# Side-chain swaps in a minibinder against a MarR family regulator

The target is a MarR family transcriptional regulator from an unclassified Ruminococcus.

Target sequence: MNDTAFTDFTASLISVYHIFRAAIFKAFDSHAKKLTRTQQIILLTMLKKETFSMSGLARSISTSNEQATRAITQLVESGMVLREKNKINRRVINISLTDEARAFLDDIMLLTKEIIAGELYNLPAEAANDLKQDMAEIATYFKDVNF

Starting minibinder sequence: SLSDFFDVIILFDTAVALYLNGEITKEEAKERMKDIVDSADSEEEKKLYEEIKKLYIEKFLED

Predicted structure:
Amino acid sequence: MNDTAFTDFTASLISVYHIFRAAIFKAFDSHAKKLTRTQQIILLTMLKKETFSMSGLARSISTSNEQATRAITQLVESGMVLREKNKINRRVINISLTDEARAFLDDIMLLTKEIIAGELYNLPAEAANDLKQDMAEIATYFKDVNF
Amino acid sequence: SLSDFFDVIILFDTAVALYLNGEITKEEAKERMKDIVDSADSEEEKKLYEEIKKLYIEKFLED
């Protein structure tokens, strides 16, 4: 892939990722439970693994420890996040999603699927078919990639 | 690496998402983007992150 092709690919990836992320945010905004964007991003990030340290979470979203702590405190107060002492080093505080948060995020993913499906339904049939074929082709190119 | 490439896009998009929702200012978003670039471990990564930052600024932060 030459430099121009890589730049074009990157610009397209940025746009597509933003669109899919926007669908998730629209799902959050349509739900009865209201969260800040920071809180929503924290919850999505916390799906990546079973537990985080405070500093690990802050690094994963490129924010200060103070801002992460503030947002986590709010999520603990709302029953979405659990704080507990690390079993090995009790001076370390581990954070994890509660069962309520996981159920909530399942609802968000379902709403996101519905939002995306609705947008595809609004396309002319030719455009929807082209998009489906393009997405299948992309999936073929990346099927063996392991991040 | 490729995983670093996608990880950094997530970080840049996060800054944009917070800006567009009004939780941070345009200047705060640019500062976060600068911090992302400064986190690069090599000159090659730094060039890549600068290129990605330019695309994000042009698309989302220009008036």

All structures here are predictions, and every effect is computed from the modelled interface rather than measured.

1. The first mutant combines I9E and E51Q, and computed binding goes down sharply. In the starting design, our baseline, Ile9 of binder helix 1 rests against target Leu13, while Glu51 in helix 3 hydrogen-bonds to target Thr7. The mutant has no reliable predicted placement. A charge beside a hydrophobic leucine is a plausible cause, though the two swaps cannot be separated.

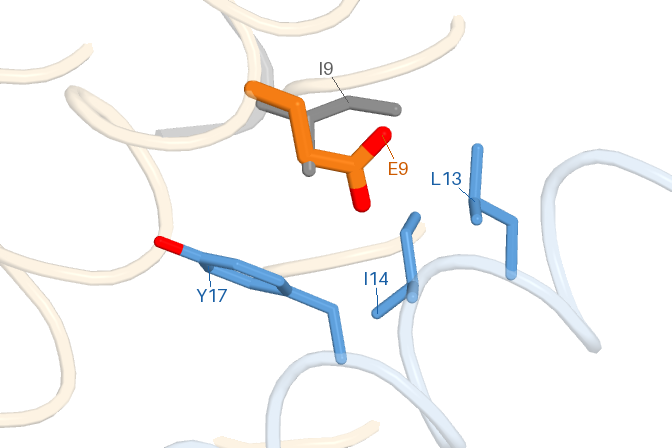
I9E, laid onto the earlier design's pose, with the old side chain in gray, the new in orange, and target Leu13, Ile14 and Tyr17 in blue. Only one of the repeated predictions is pictured each time, with dashes for its possible hydrogen bonds; the text counts only contacts that most of the models share.

2. F6L with L18E also brings a steep fall in computed binding. Both sit in binder helix 1, where Phe6 touches target Leu13 and Phe147, and Leu18 lies against target Arg37, Thr38 and Ile41. Shrinking one hydrophobic side chain and charging the other probably weakens both patches, but the pose is too uncertain to show it.

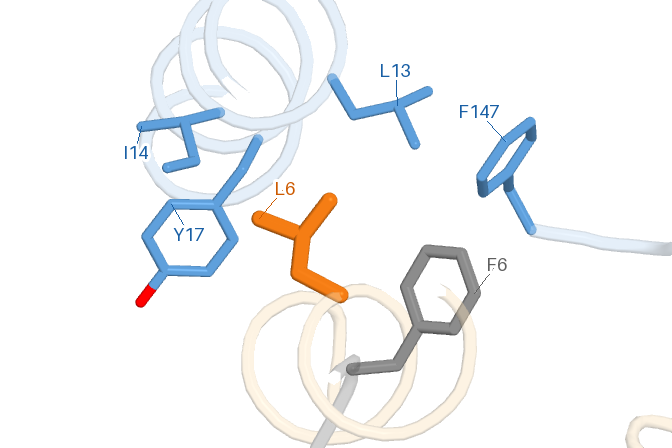
F6L with target Leu13, Ile14, Tyr17 and Phe147.

3. With T14N and A17F, computed binding goes up. In binder helix 1, Asn14 keeps the threonine's hydrogen bond to target Arg21 and its contact with Ile41. Ala17 touched only target Phe25, whereas Phe17 also reaches His18, Arg21, Ala22 and Arg37. The ring appears to fill space that a methyl group left empty, although neither swap is tested alone. This mutant becomes the baseline.

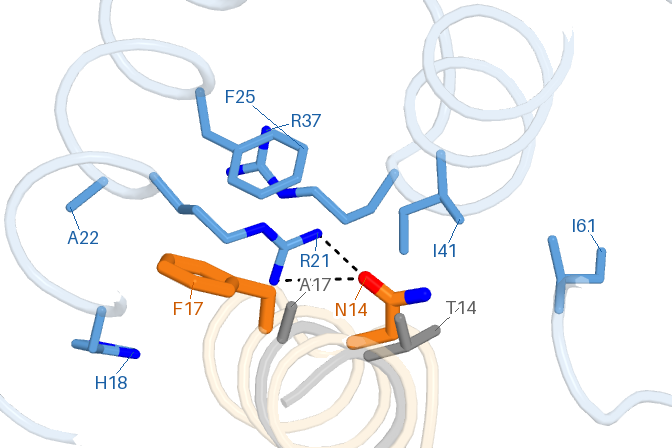
A17F and T14N with target His18, Arg21, Ala22, Phe25, Arg37, Ile41 and Ile61.

4. Pairing N14F with E23W sends computed binding far down. Phenylalanine cannot make binder Asn14's hydrogen bond to target Arg21. Glu23, in the loop after binder helix 1, touches target Thr36 and Arg37 and hydrogen-bonds to the Arg37 and Thr38 backbone and the Thr38 side chain. Large rings may fit these polar sites poorly, but no dependable pose emerges to confirm this.

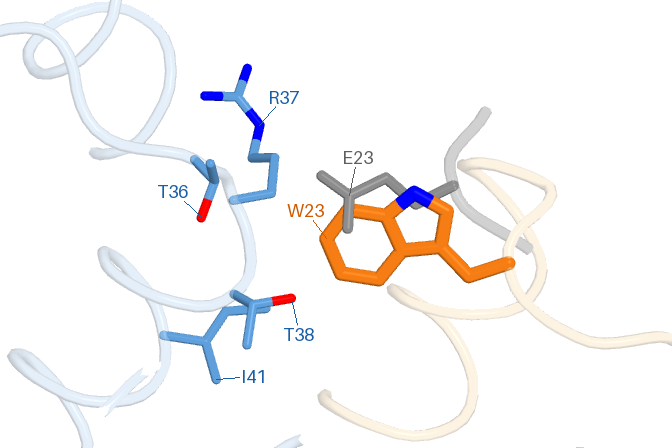
E23W with target Thr36, Arg37, Thr38 and Ile41.

5. E23D and R32K leave computed binding about level. The shorter Asp23 gives up the glutamate's hydrogen bonds and only grazes target Arg37. In binder helix 2, Lys32 loses the arginine's bond to target Gln67 and just brushes Ser62 and Thr63. Binder Leu18 also slips off target Thr38. Both charges are preserved, and the lost bonds seem dispensable, so the baseline stands with little to choose between them.

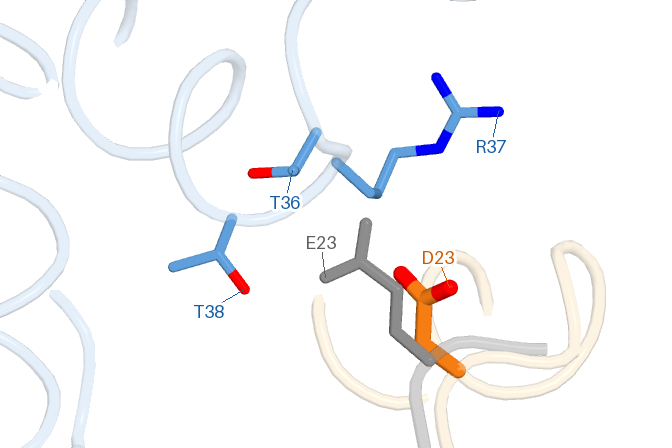
E23D with target Thr36, Arg37 and Thr38.

6. Computed binding goes down a long way with Y19F and L55N. Binder position 19, in helix 1, has no persistent target contact with either ring. Leu55 in helix 3 covers target Thr10, Ala11 and Ile14, and Asn55 retains only the last two. Despite small gains elsewhere, binder Asp13 and Phe17 lose their interactions with target His18, and Ile9 leaves Tyr17. A polar amide on a largely hydrophobic patch is the likelier cause.

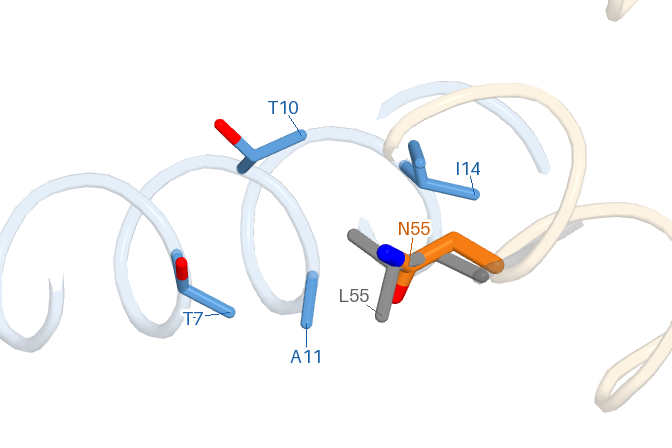
L55N with target Thr7, Thr10, Ala11 and Ile14.

7. The F17D and I52Y mutant shows a large drop in computed binding. Binder Asp17 forms a salt bridge with target Arg21 and still touches Arg37, but abandons His18, Ala22 and Phe25. Position 52 in binder helix 3 hardly meets the target before or after. The pose shifts, and binder Asp13 loses its own bridge to Arg21. The new ion pair thus replaces an old one and seems a poor trade for the ring.

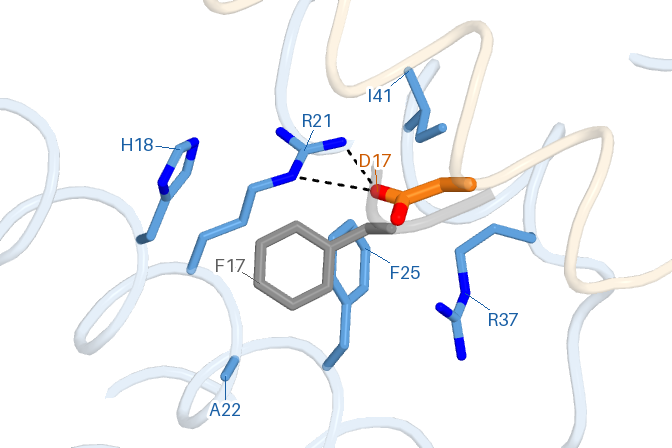
F17D with target His18, Arg21, Ala22, Phe25, Arg37 and Ile41.

8. R32Y together with F60L takes computed binding down sharply. Binder Tyr32 exchanges the hydrogen bond to target Gln67 for contacts with Ser62 and Thr63 and a bond to the Ser64 backbone. In helix 3, Phe60 lay against target Ile14 and His18, but Leu60 makes no lasting contact. Binder Leu11 moves from target Ile61 toward Ser60, and Lys59 loses its bond to Ser15. Since the Gln67 bond seemed expendable in mutant 5, the missing Phe60 ring or the bulk of Tyr32 is more suspect.

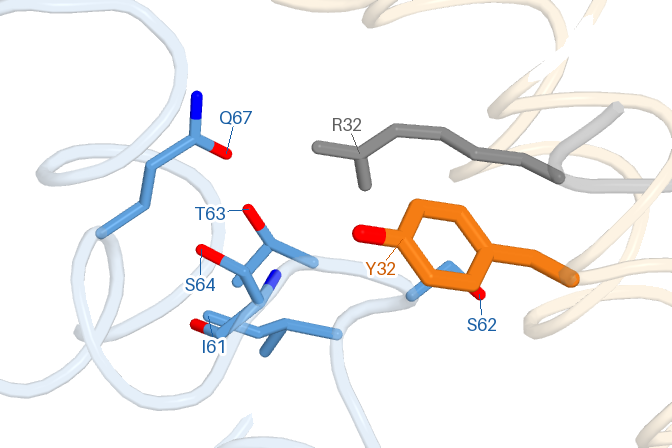
R32Y with target Ile61, Ser62, Thr63, Ser64 and Gln67.

9. L11A and N14R make computed binding plunge, and the binder cannot be placed with confidence. Leu11 in binder helix 1 touches target Ile61 and Ser62, which alanine may be too short to reach. Arg14 would put a long, positive side chain where asparagine bonded to target Arg21, itself positive. Either swap could be responsible.

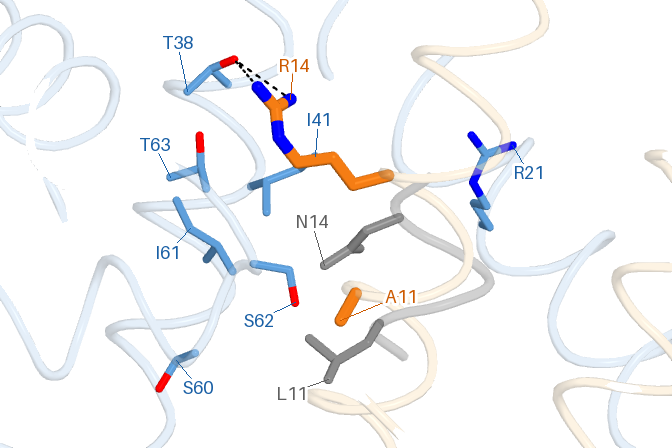
N14R and L11A with target Arg21, Thr38, Ile41, Ser60, Ile61, Ser62 and Thr63.

10. For F17W with E23R, computed binding goes down, though less steeply. Binder Trp17 keeps the contacts with target His18, Arg21, Ala22 and Phe25 and adds a hydrogen bond to His18, but loses Arg37. Binder Arg23 retains only a bond to target Thr38, and Leu18 also parts from Arg37. Because the larger ring keeps most of its contacts, a positive charge near Arg37 may be the greater problem.

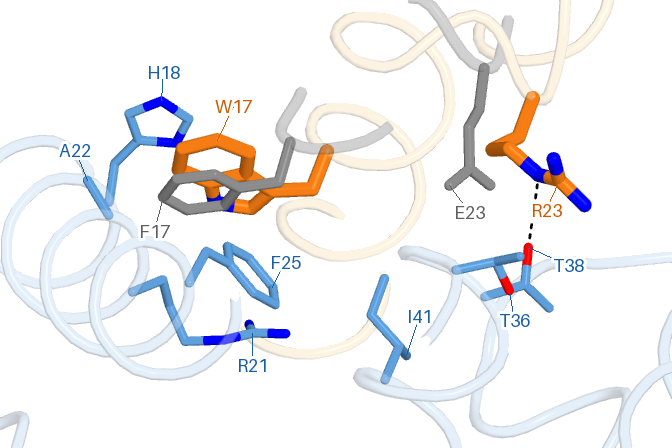
F17W and E23R with target His18, Arg21, Ala22, Phe25, Thr36, Thr38 and Ile41.

11. A severe fall in computed binding follows F17H and E23K. Histidine offers a smaller, more polar ring to the site around target Ala22 and Phe25, and lysine again reverses the binder's charge beside target Arg37. No trustworthy pose is found, so these explanations rest on chemistry alone.

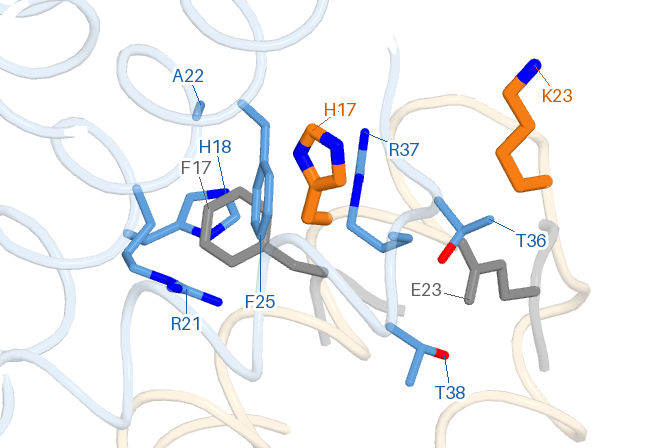
F17H and E23K with target His18, Arg21, Ala22, Phe25, Thr36, Arg37 and Thr38.

12. I9T plus L18A drives computed binding far down and leaves the pose unresolved. In this baseline, binder Ile9 leans on target Tyr17, and Leu18 meets target Arg37, Thr38 and Ile41. Both swaps remove hydrophobic surface from helix 1, which probably leaves it too little to bury against the target.

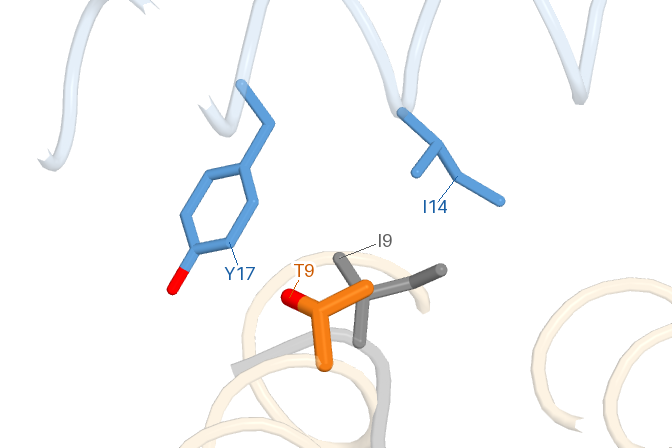
I9T with target Ile14 and Tyr17.

13. When F6Y is combined with D13N, computed binding goes down heavily. Tyrosine adds a hydroxyl to the binder ring that touches target Leu13. Asp13, also in binder helix 1, hydrogen-bonds to target His18 and forms a salt bridge with Arg21. Asparagine has nearly the same shape but no charge, so loss of the bridge is a reasonable suspect. With no credible pose, the hydroxyl cannot be ruled out.

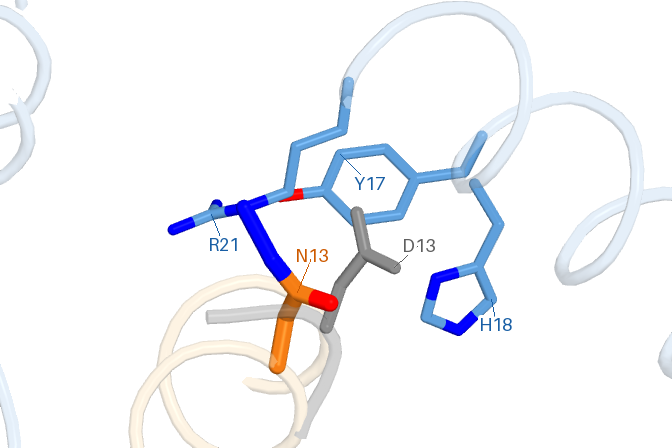
D13N with target Tyr17, His18 and Arg21.

14. I9T returns with L18F, and computed binding goes down. Binder Thr9 still touches target Tyr17, and Phe18 meets target Arg37, Thr38 and Ile41 as leucine did. However, binder Glu23 stops resting against Thr36 and Arg37, and Phe5 leaves target Phe6. This mutant differs from mutant 12 only at position 18 and falls less far, suggesting that a large hydrophobic side chain serves there better than a tiny one.

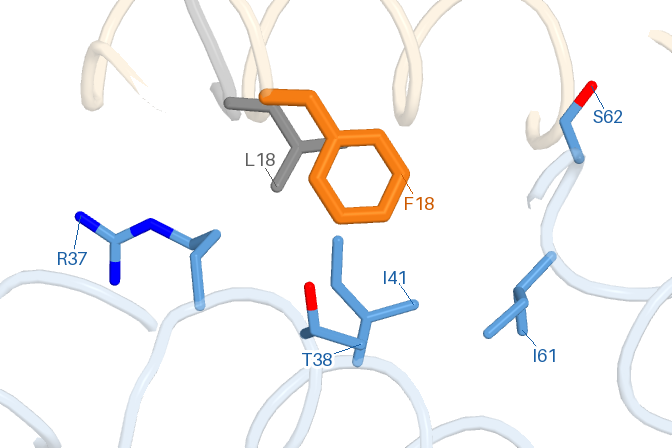
L18F with target Arg37, Thr38, Ile41, Ile61 and Ser62.

15. With N14D and L18N, the drop in computed binding is large. Binder Asp14 might be expected to pair with target Arg21, but binder Asp13 already does so. Positions 14 and 18 also both touch the hydrophobic Ile41 of the target, where a charge and an amide may be costly to bury. The prediction settles on no clear pose.

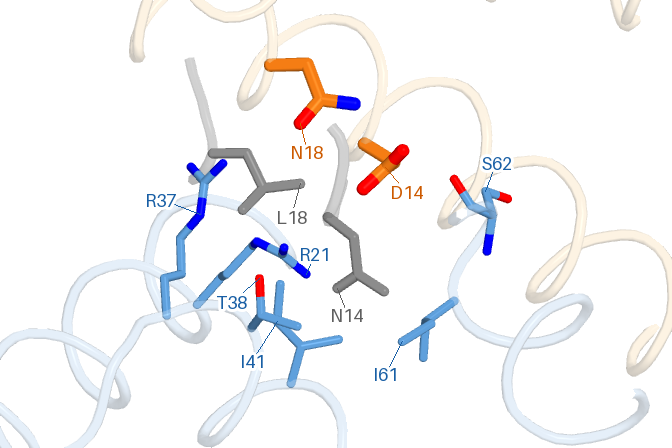
N14D and L18N with target Arg21, Arg37, Thr38, Ile41, Ile61 and Ser62.

16. Computed binding holds roughly steady with K59M and E62P. In binder helix 3, Met59 loses the lysine's hydrogen bond to target Ser15 but still touches it and now reaches Ile14, perhaps an even exchange. Binder position 62, in the tail, has no sustained target contact as either residue. Binder Arg32 gains a bond to the target's Ser62 backbone. The baseline is unchanged.

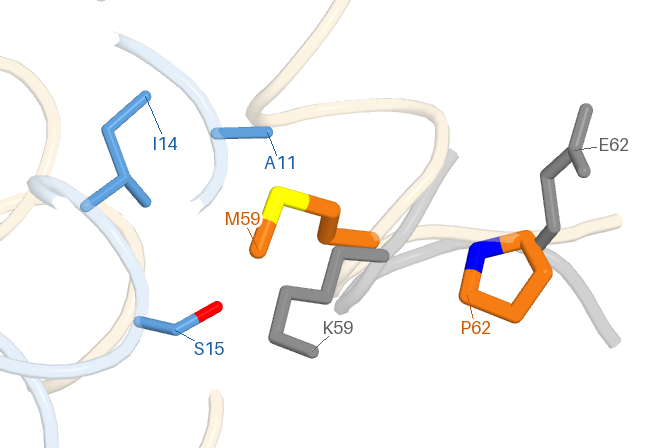
K59M and E62P, with target Ala11, Ile14 and Ser15 drawn.

17. L18I with E62P makes computed binding go up. Binder Ile18 keeps only target Ile41 among the leucine's partners, and Pro62 remains without a stable contact. Binder Ile36 newly touches target Ser62, while Asn21 loses its hydrogen bond to target Arg37 and Phe60 leaves Ile14. These contacts do not explain the gain. Mutant 16 hints that the proline matters little, but the isoleucine is not tested alone. Both swaps enter the new baseline.

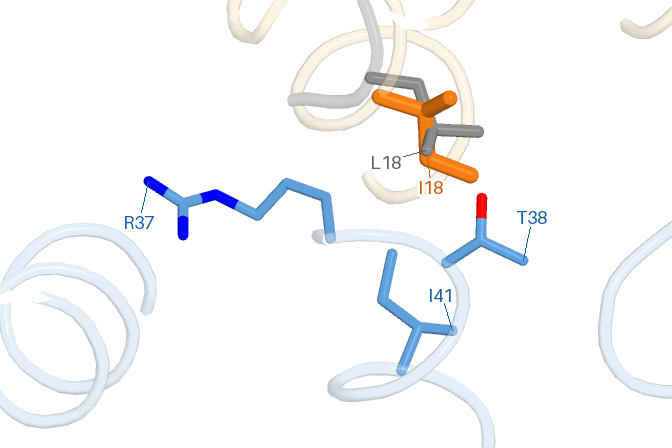
L18I with target Arg37, Thr38 and Ile41.

18. F5Y and E51V produce no clear change in computed binding. In binder helix 1, Tyr5 keeps the contacts with target Phe6, Thr10 and Leu13 and adds a hydrogen bond to Thr10. Val51 only skims target Thr7, as Glu51 does in this baseline, and binder Leu55 now reaches Thr7. The new bond may merely repay the cost of taking a hydroxyl out of water. Neither swap is kept.

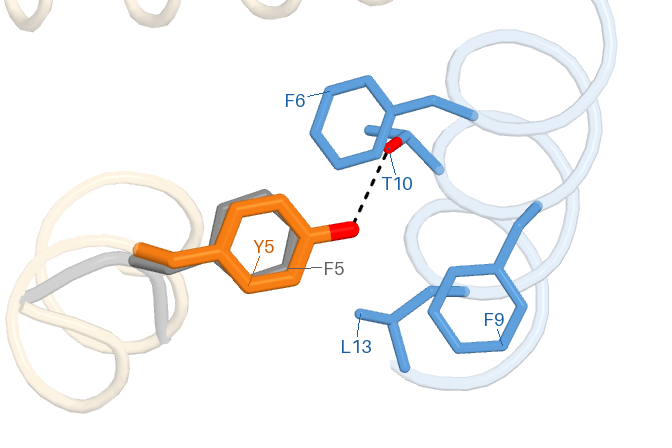
F5Y with target Phe6, Phe9, Thr10 and Leu13.

The best design overall is mutant 17, which carries T14N, A17F, L18I and E62P. Its interface is confidently predicted, and its computed binding is higher than that of the start.

Its sequence is: SLSDFFDVIILFDNAVFIYLNGEITKEEAKERMKDIVDSADSEEEKKLYEEIKKLYIEKFLPD

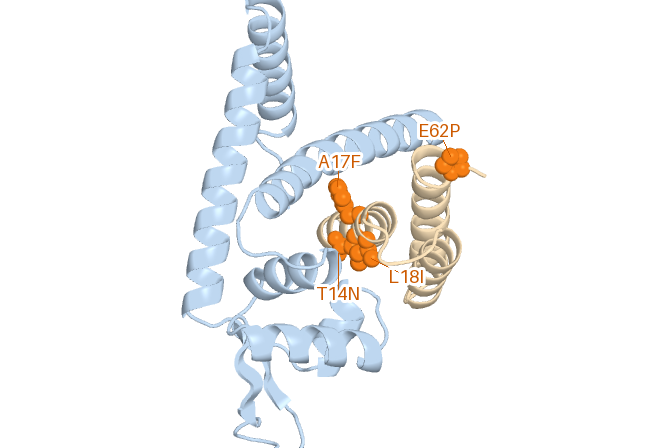
The whole complex, with the target in pale blue, the binder in pale orange, and side chains that differ from the start as orange spheres.

What the predictions favor against this target, bearing in mind that every swap was made in a pair, is a mostly hydrophobic helical face with a few well-placed polar groups. Binder helix 1 carries much of it. Phenylalanine at 17 suits the site formed by target His18, Arg21, Ala22 and Phe25. Aspartate at 13 and a small, neutral hydrogen-bonding residue such as asparagine at 14 engage target Arg21. Position 18 is best served by isoleucine or leucine against target Ile41.

The predictions also favor keeping binder Phe6 and Ile9 against target Leu13 and Tyr17, Leu11 against Ile61, and an aromatic ring at 5 against Phe6, Thr10 and Leu13. In binder helix 3, Leu55 covers target Thr10, Ala11 and Ile14, and Phe60 meets His18. An acidic residue is preferred at binder position 23, beside target Arg37, though its hydrogen bonds appear optional. Binder positions 51, 59 and 62 look more forgiving.

The changes to avoid, on these predictions, are shrinking the hydrophobic side chains or making them polar, neutralizing Asp13, putting bulk or charge at 14, and placing a positive or bulky residue at 23. An added hydrogen bond or salt bridge is, by itself, no sign that computed binding will go up.